The target is a ClpP-related head maturation protease from Enterobacteriaceae.

Target sequence: VLFRSNLHINSPGGDVFEGIAIFNALKTHGASITVYVDGVAASMASVIAMVGNPVIMPENTFMMIHKPFGFTGGDAEDMRTYADLLDKVEAVLLPAYAQKTGKTTDEIAAMLADETWMSGAECLAHGFADQVTPAVKAMACIQS

Starting minibinder: NRPTIYIEPLTPDVDPSELLSPDEVREVLAGYDIHPDDRAAIEIILDNSEGSPPFIRIIPDEDGEVEAVIVYF

Co-folded model of the target and the binder:
């Protein structure tokens, strides 16, 4: 029997390693998690969203995926070492997106490099979301 | 009891006195009758936070059970 939970996400992201740990723990546990994107699932929050089966997004919500980034100081060797770390982080993140979308890791890497923003409809079209729901009726009723 | 689990950004208007450490969350949730599936999901999130724990807020409902668990990320 699969355990089930509902997870609502509205976040610009946060710490890369914390996000990876959350994704891995939820995915490994074998939980069936329904993910709702309530506003934005950006950066590492989009990685956490990939645990969802299904992922549900209103038309007027967004997901953003981009390459891991950071700041470091030091000499040239320190900077090369940090760049290698960022590359390794990216390589660890690619399967999370690829497994959900069915895209190759090369396709995902290209999207990360472009800093890709997607509406709910675009997420459905690209496989990041499984269902798209209409925008909230309150927004649609402004003119009435 | 099936609380809604939210992942939200920590904003300045959040009262810091309502934020709980992972150990405090475990202690508080032990006093509630939460569905095992939801308890397991919350525990998984708490377990990954030992090095840099997320702040968590527990929202009670009018009946004194848990309406929501907000994970600040």
């Amino acid at each position: 029997v699969l355990f089930r939970s509902n997870l609502h996400i509205n976040s610009p992201g946060g710490d890369v390693f914390e996000g990876i740990a959350i994704f891995n723990a939820l995915k490994t546990h074998g939980a069936s998690i329904t993910v709702y994107v309530d506003g934005v699932a950006a950066s590492m929050a989009s990685v956490i969203a990939m645990v969802g089966n299904p992922v549900i997004m209103p038309e007027n919500t967004f997901m953003m995926i981009h390459k891991p980034f950071g700041f470091t100081g030091g000499d040239a060797e320190d900077m090369r070492t940090y760049a290698d770390l960022l590359d390794k982080v990216e390589a660890v993140l690619l399967p999370a997106y690829a497994q959900k979308t069915g895209k190759t890791t090369d396709e995902i890497a290209a999207m990360l490099a472009d800093e890709t923003w997607m509406s709910g409809a675009e997420c459905l079209a690209h496989g990041f979301a499984d269902q798209v729901t209409p925008a909230v009726k309150a927004m649609a009723c402004i003119q009435s | 009891n099936r609380p809604t689990i939210y992942i939200e950004p920590l904003t300045p208007d959040v009262d810091p006195s309502e934020l709980l450490s992972p150990d405090e969350v475990r202690e508080v949730l032990a006093g509630y009758d939460i569905h095992p599936d939801d308890r397991a999901a919350i525990e998984i999130i708490l377990d990954n936070s030992e090095g840099s724990p997320p702040f968590i807020r527990i929202i009670p409902d009018e009946d004194g059970e848990v309406e929501a668990v907000i994970v600040y990320f």

Every structure and every effect on binding here is computed, so each is presumably a fair guess, but none has been measured.

What happens with D37S+F73A? Predicted binding is reduced, and the starting design remains the parent. In the parent, Asp37 on the binder's second helix lies against target Phe3 and hydrogen-bonds to the backbone of target Arg4. The binder's C-terminal Phe73 nestles among target Gly13, Gly14, Glu18, Gly19, Met44 and Ile48. With both side chains shortened, the binder cannot be placed reliably, and we cannot divide the blame between the edits.

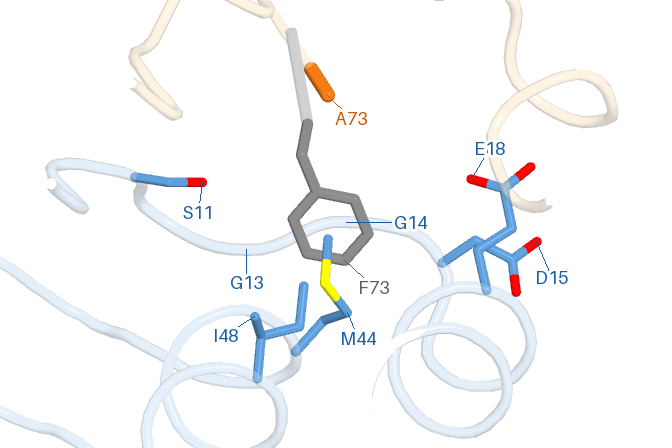
F73A is shown near target Gly13, Gly14, Met44 and Ile48, with the old side chain gray, the new one orange and target residues blue. Each close-up shows one of several predicted models, with close polar atoms joined by dashes; the text counts only contacts that most of the models share.

How does N48A fare? The modelled interface improves, and this design becomes the parent. Binder position 48, on the second helix, rests on target Ala21 and Ile22 both before and after. Alanine probably suits that nonpolar patch because it favors a helix and buries no polar amide. Elsewhere, binder Ile44 gains contact with target Phe3, while binder Asp37 gains contact with target Arg4 and gives up a backbone hydrogen bond to target Ser5.

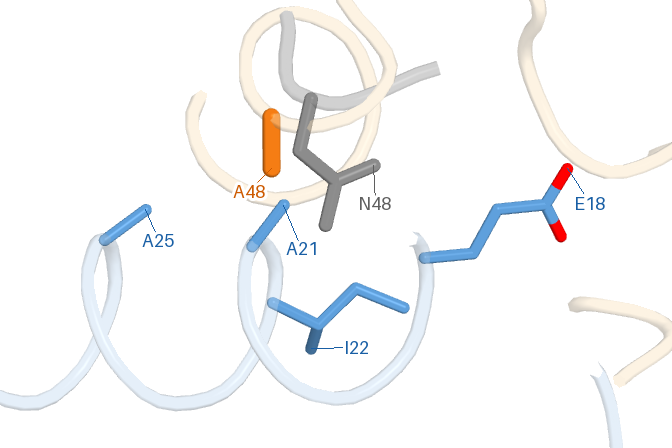
N48A is shown beside target Glu18, Ala21, Ile22 and Ala25.

What would you expect of D38N+F73L? It is far inferior by the score. Binder Asp38 hydrogen-bonds to target Ser5, whereas asparagine only grazes that stretch. Leucine at binder position 73 keeps just target Met44 from the ring's whole pocket, and the backbone hydrogen bond to target Ser11 disappears. Hydrophobicity alone may not replace a broad, flat ring, although either edit could account for the drop.

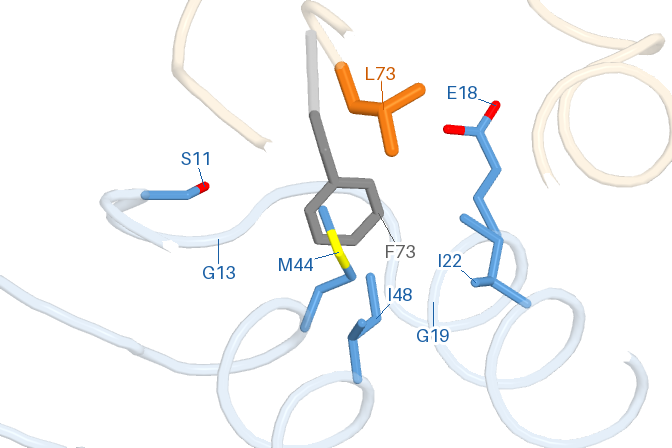
F73L is shown with target Ser11, Gly13, Glu18, Met44 and Ile48.

Where does I5M+A41E take us? The modelled interface deteriorates. On the binder's first strand, Met5 keeps the backbone pairing with target His8, but its side chain meets target Phe3 where isoleucine met Leu7. On the second helix, binder Glu41 reaches target Phe3 and hydrogen-bonds to target Ser5 and the Arg4 backbone, far more than alanine did. Yet binder Asp37 and Asp38 lose their bonds to those same partners, so the glutamate may simply be displacing its neighbors.

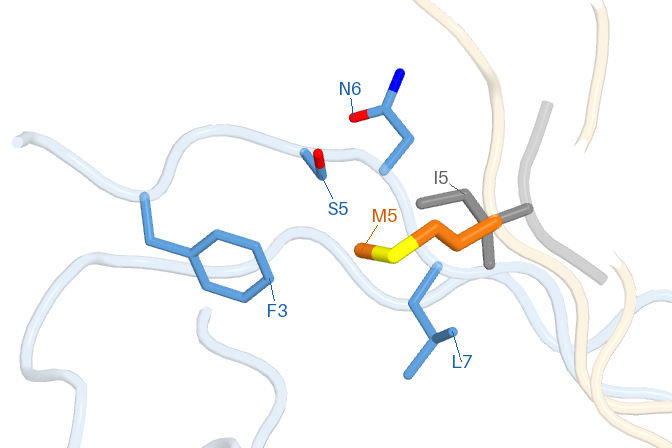
I5M is shown near target Phe3, Ser5, Asn6 and Leu7.

What does D37H do on its own? Predicted binding is reduced. The histidine touches target Phe3 and Ala31, but the contact with target Arg4 and the hydrogen bond to its backbone are gone. A short carboxylate is a good acceptor for a backbone amide, and the ring probably cannot reproduce that geometry.

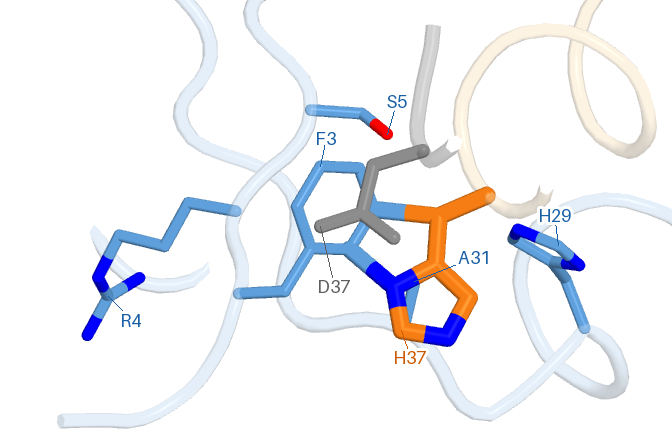
D37H is shown with target Phe3, Arg4, Ser5 and Ala31.

And D37Y? This design is far inferior to the parent by the score. Tyrosine still lies against target Phe3, and its backbone bonds to target Ser5, but the link to target Arg4 is again missing. Binder Ala40 and Ile44 also lose target Phe3, which suggests that the bulky ring disturbs how this end of the target settles on the helix.

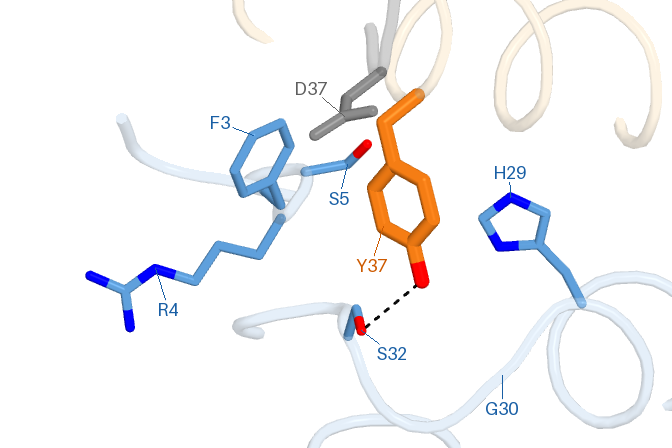
D37Y is shown with target Phe3, Arg4, Ser5 and His29.

What follows from D38Q+A48F? The modelled interface deteriorates sharply. Binder Gln38 touches target Ser5 but hydrogen-bonds to the backbone of target Asn6 instead. Binder Phe48 keeps target Ala21 and trades Ile22 for Ala25. The two helices may sit too close to welcome a ring, though this pair does not separate that cost from the loss of the aspartate.

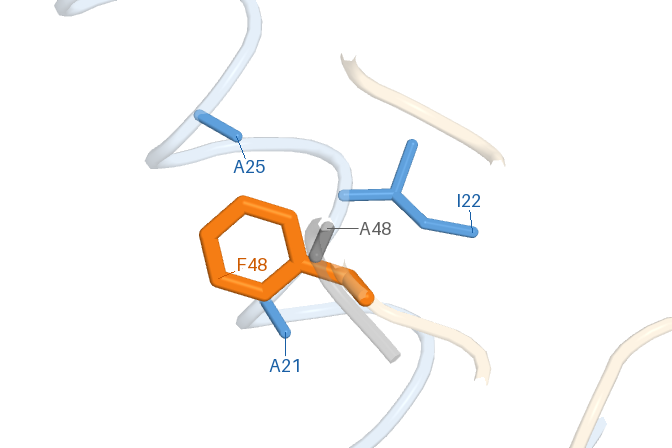
A48F is shown against target Ala21, Ile22 and Ala25.

How about Y6F+A41L? Predicted binding is improved, and both edits join N48A in the parent. Binder position 6 lies on target His8 with or without its hydroxyl. The larger change in contacts is at binder position 41, where alanine hardly reached the target and leucine now rests on target Ser5 and Leu7. Filling that gap with a nonpolar side chain is a plausible explanation, but neither edit is tested alone.

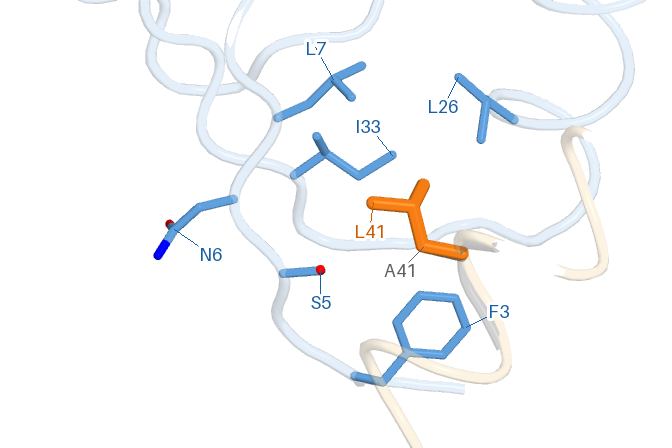
A41L is shown among target Phe3, Ser5, Leu7 and Leu26.

What do we get from F6I+S49L? The design is superior by the score, and both edits are carried forward. Binder Ile6 keeps the contact with target His8, and its branched side chain is well suited to a strand. Binder Ser49 only brushed target Glu18, while leucine lies against both Glu18 and Ile22, perhaps extending the nonpolar contact between the helices. Meanwhile binder Leu41 gains target Phe3, and binder Ile5 loses target Leu7. The gain could come from either edit or both.

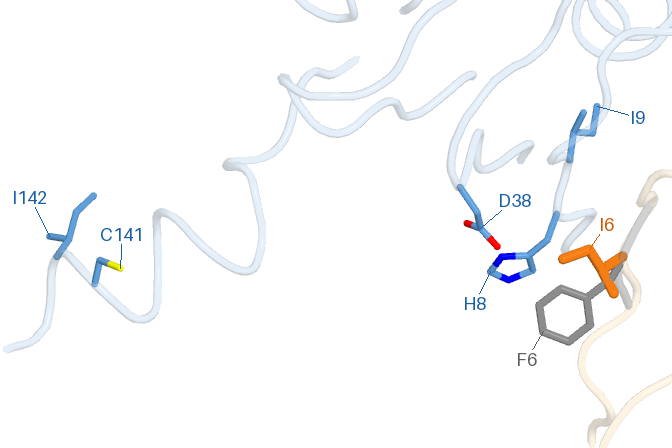
F6I is shown near target His8, Ile9 and Asp38.

What is the effect of I7Q+L41Y? Predicted binding is greatly reduced, and no dependable arrangement of the complex emerges. In the parent, binder Ile7 pairs through its backbone with target His8 and Asn10 and tucks its side chain against target Leu7 and Ile48. Glutamine would put a polar group in that greasy spot, and tyrosine might crowd the space binder Leu41 occupies beside target Phe3 and Ser5. Both ideas rest on the old contacts alone.

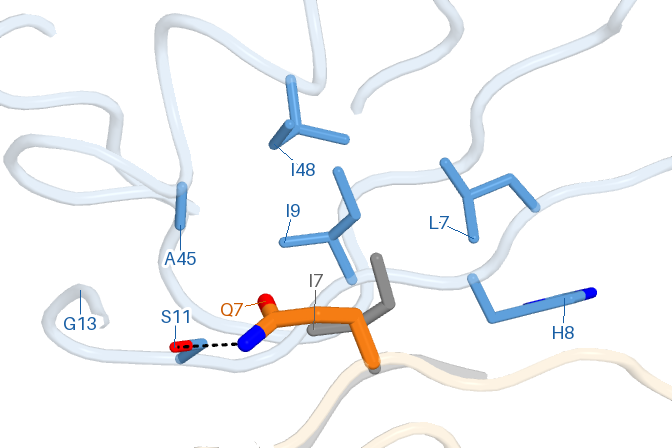
I7Q is shown with target Leu7, His8, Ile9 and Ile48.

How does E27R+G64D compare? It is inferior by the score. Binder position 27 is in the first helix and position 64 is in a loop, and neither holds a consistent contact with the target before or after. The contacts do not explain this result.

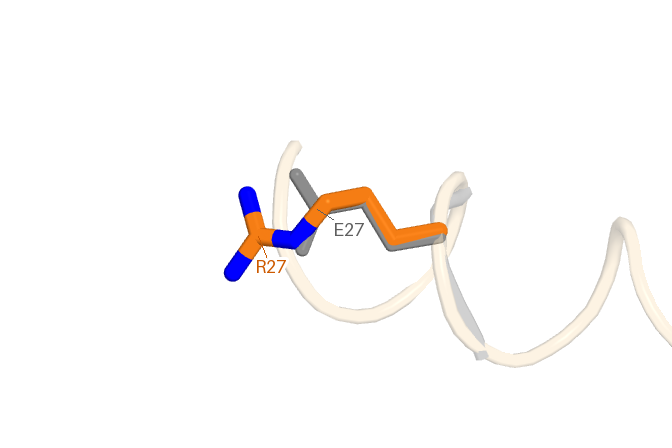
E27R is shown, with no target residue near enough to be drawn.

What about E8S? The modelled interface deteriorates. Glu8, on the binder's first strand, only skims target Asn10 and Ser11, and serine skims just Asn10. So faint a difference in contact offers no clear explanation.

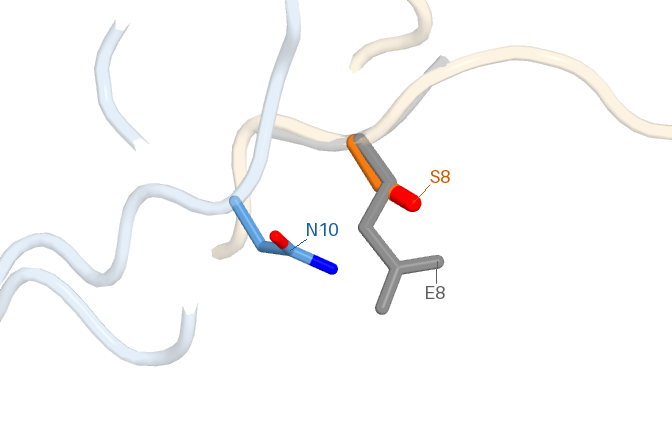
E8S is shown beside target Asn10.

What comes of combining D37Y+F73L? Predicted binding is strongly reduced. Binder Tyr37 keeps target Phe3 but loses both the contact and the hydrogen bond with target Arg4. Binder Leu73 touches only target Ile22, leaving the pocket that phenylalanine filled. The tyrosine was already costly alone in an earlier parent, so the leucine's share is uncertain.

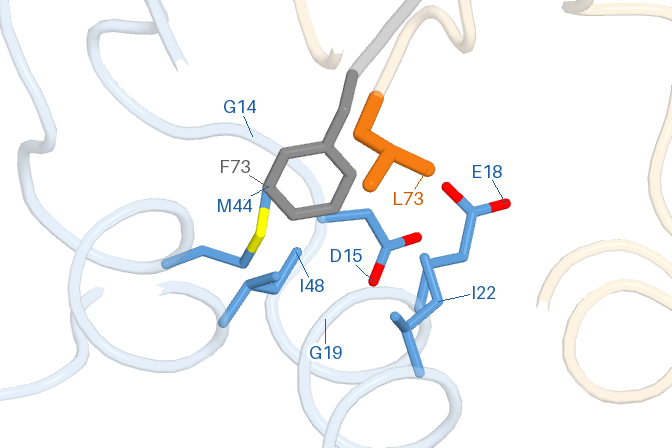
F73L is shown with target Glu18, Gly19, Ile22, Met44 and Ile48.

How would you rank E8R+D37E? By the score it is far inferior to the parent. Binder Arg8 stays at the fringe of target Asn10 and Ser11. Binder Glu37 retains the charge and the contact with target Phe3, and its backbone bonds to target Ser5, yet it lets go of target Arg4. Binder Asp38 also loses its bond to target Ser5, and binder Leu41 and Ile44 lose target Phe3. Length as well as charge seems to matter at position 37, though the arginine may contribute.

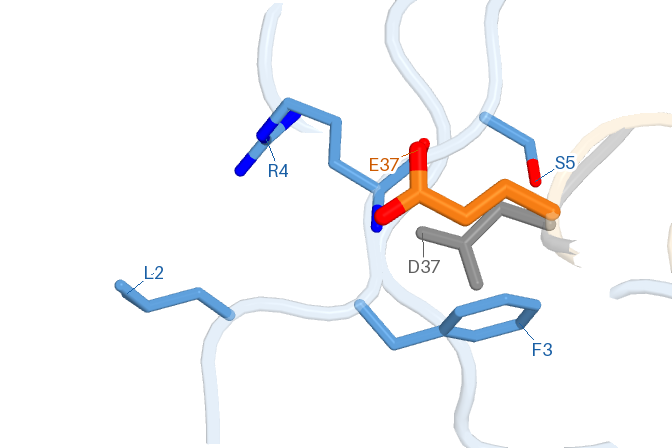
D37E is shown with target Leu2, Phe3, Arg4 and Ser5.

What does I6R+D37S bring? Predicted binding is reduced. Binder Arg6 exchanges the contact with target His8 for a salt bridge to the target's Asp38. Binder Ser37 makes only a backbone hydrogen bond to target Ser5, abandoning target Phe3 and Arg4, and the binder's own Asp38 loses its bond to that serine. The new salt bridge apparently does not repay what the pair gives up.

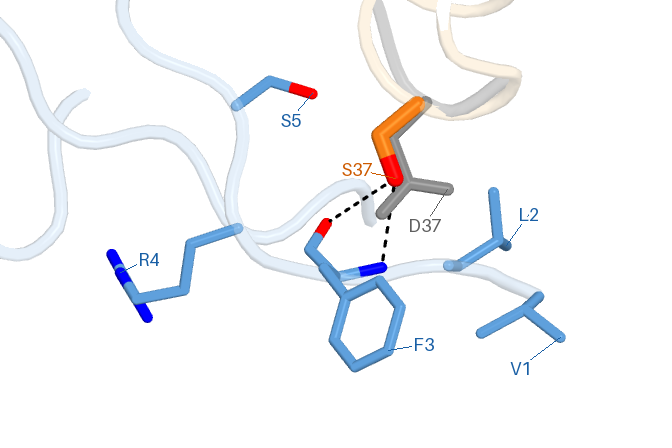
D37S is shown with target Phe3, Arg4 and Ser5.

And what does P9A change? Predicted binding is essentially unchanged, and the parent keeps its proline. In the loop after the binder's first strand, Pro9 rests on target Ser11 and Pro12. Alanine keeps the latter contact and adds a backbone hydrogen bond with target Asn10. Unlike proline it has an amide hydrogen to offer, and the new bond may roughly offset the lost packing and rigidity.

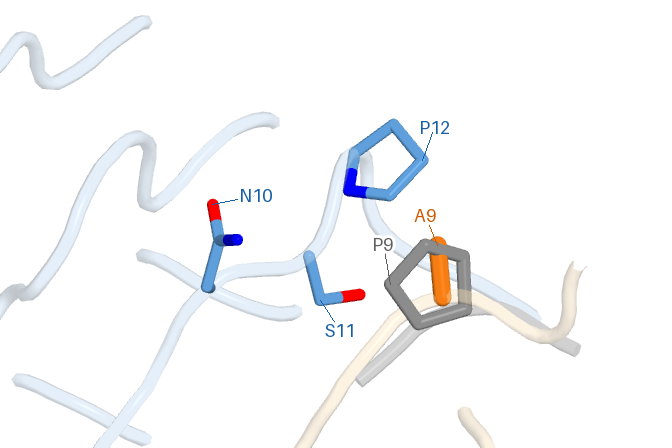
P9A is shown beside target Asn10, Ser11 and Pro12.

The best design overall carries Y6I+A41L+N48A+S49L. It is far superior to the start by the score, and its interface is predicted with confidence.

Its sequence: NRPTIIIEPLTPDVDPSELLSPDEVREVLAGYDIHPDDRALIEIILDALEGSPPFIRIIPDEDGEVEAVIVYF

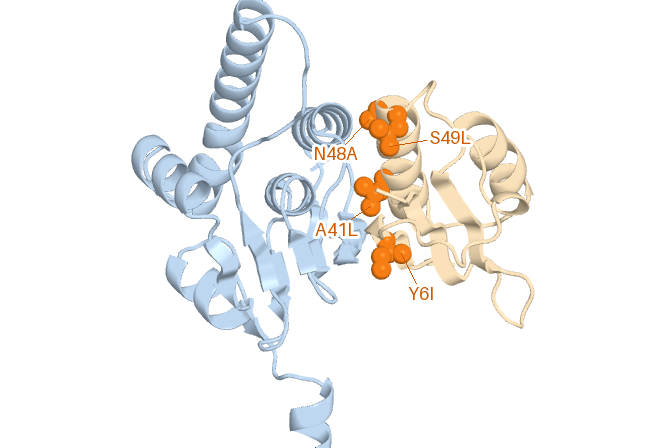
The whole complex is shown with the target pale blue, the binder pale orange and the side chains that differ from the start as orange spheres.

So what does this target want from a binder? The predictions favor a strand whose backbone pairs with target His8 and Asn10, with a nonpolar Ile7 facing target Leu7 and Ile48. They also favor an aromatic binder Phe73 in the glycine-lined pocket by target Met44, although positions 7 and 73 are only ever edited alongside others. On the binder's second helix, they favor the short carboxylate of Asp37 for the target's Arg4 backbone, and probably Asp38 for target Ser5. Further along, they favor a nonpolar face, with Leu41 and Ile44 against target Phe3, a small Ala48 against target Ala21 and Ile22, and Leu49 beside it.

The predictions argue against replacing binder Asp37, even with another acid. With the caution due to paired edits, which includes that acid, they also discourage shrinking binder Phe73, making position 7 polar, putting a ring at position 48, or placing a charge or a large ring at position 41.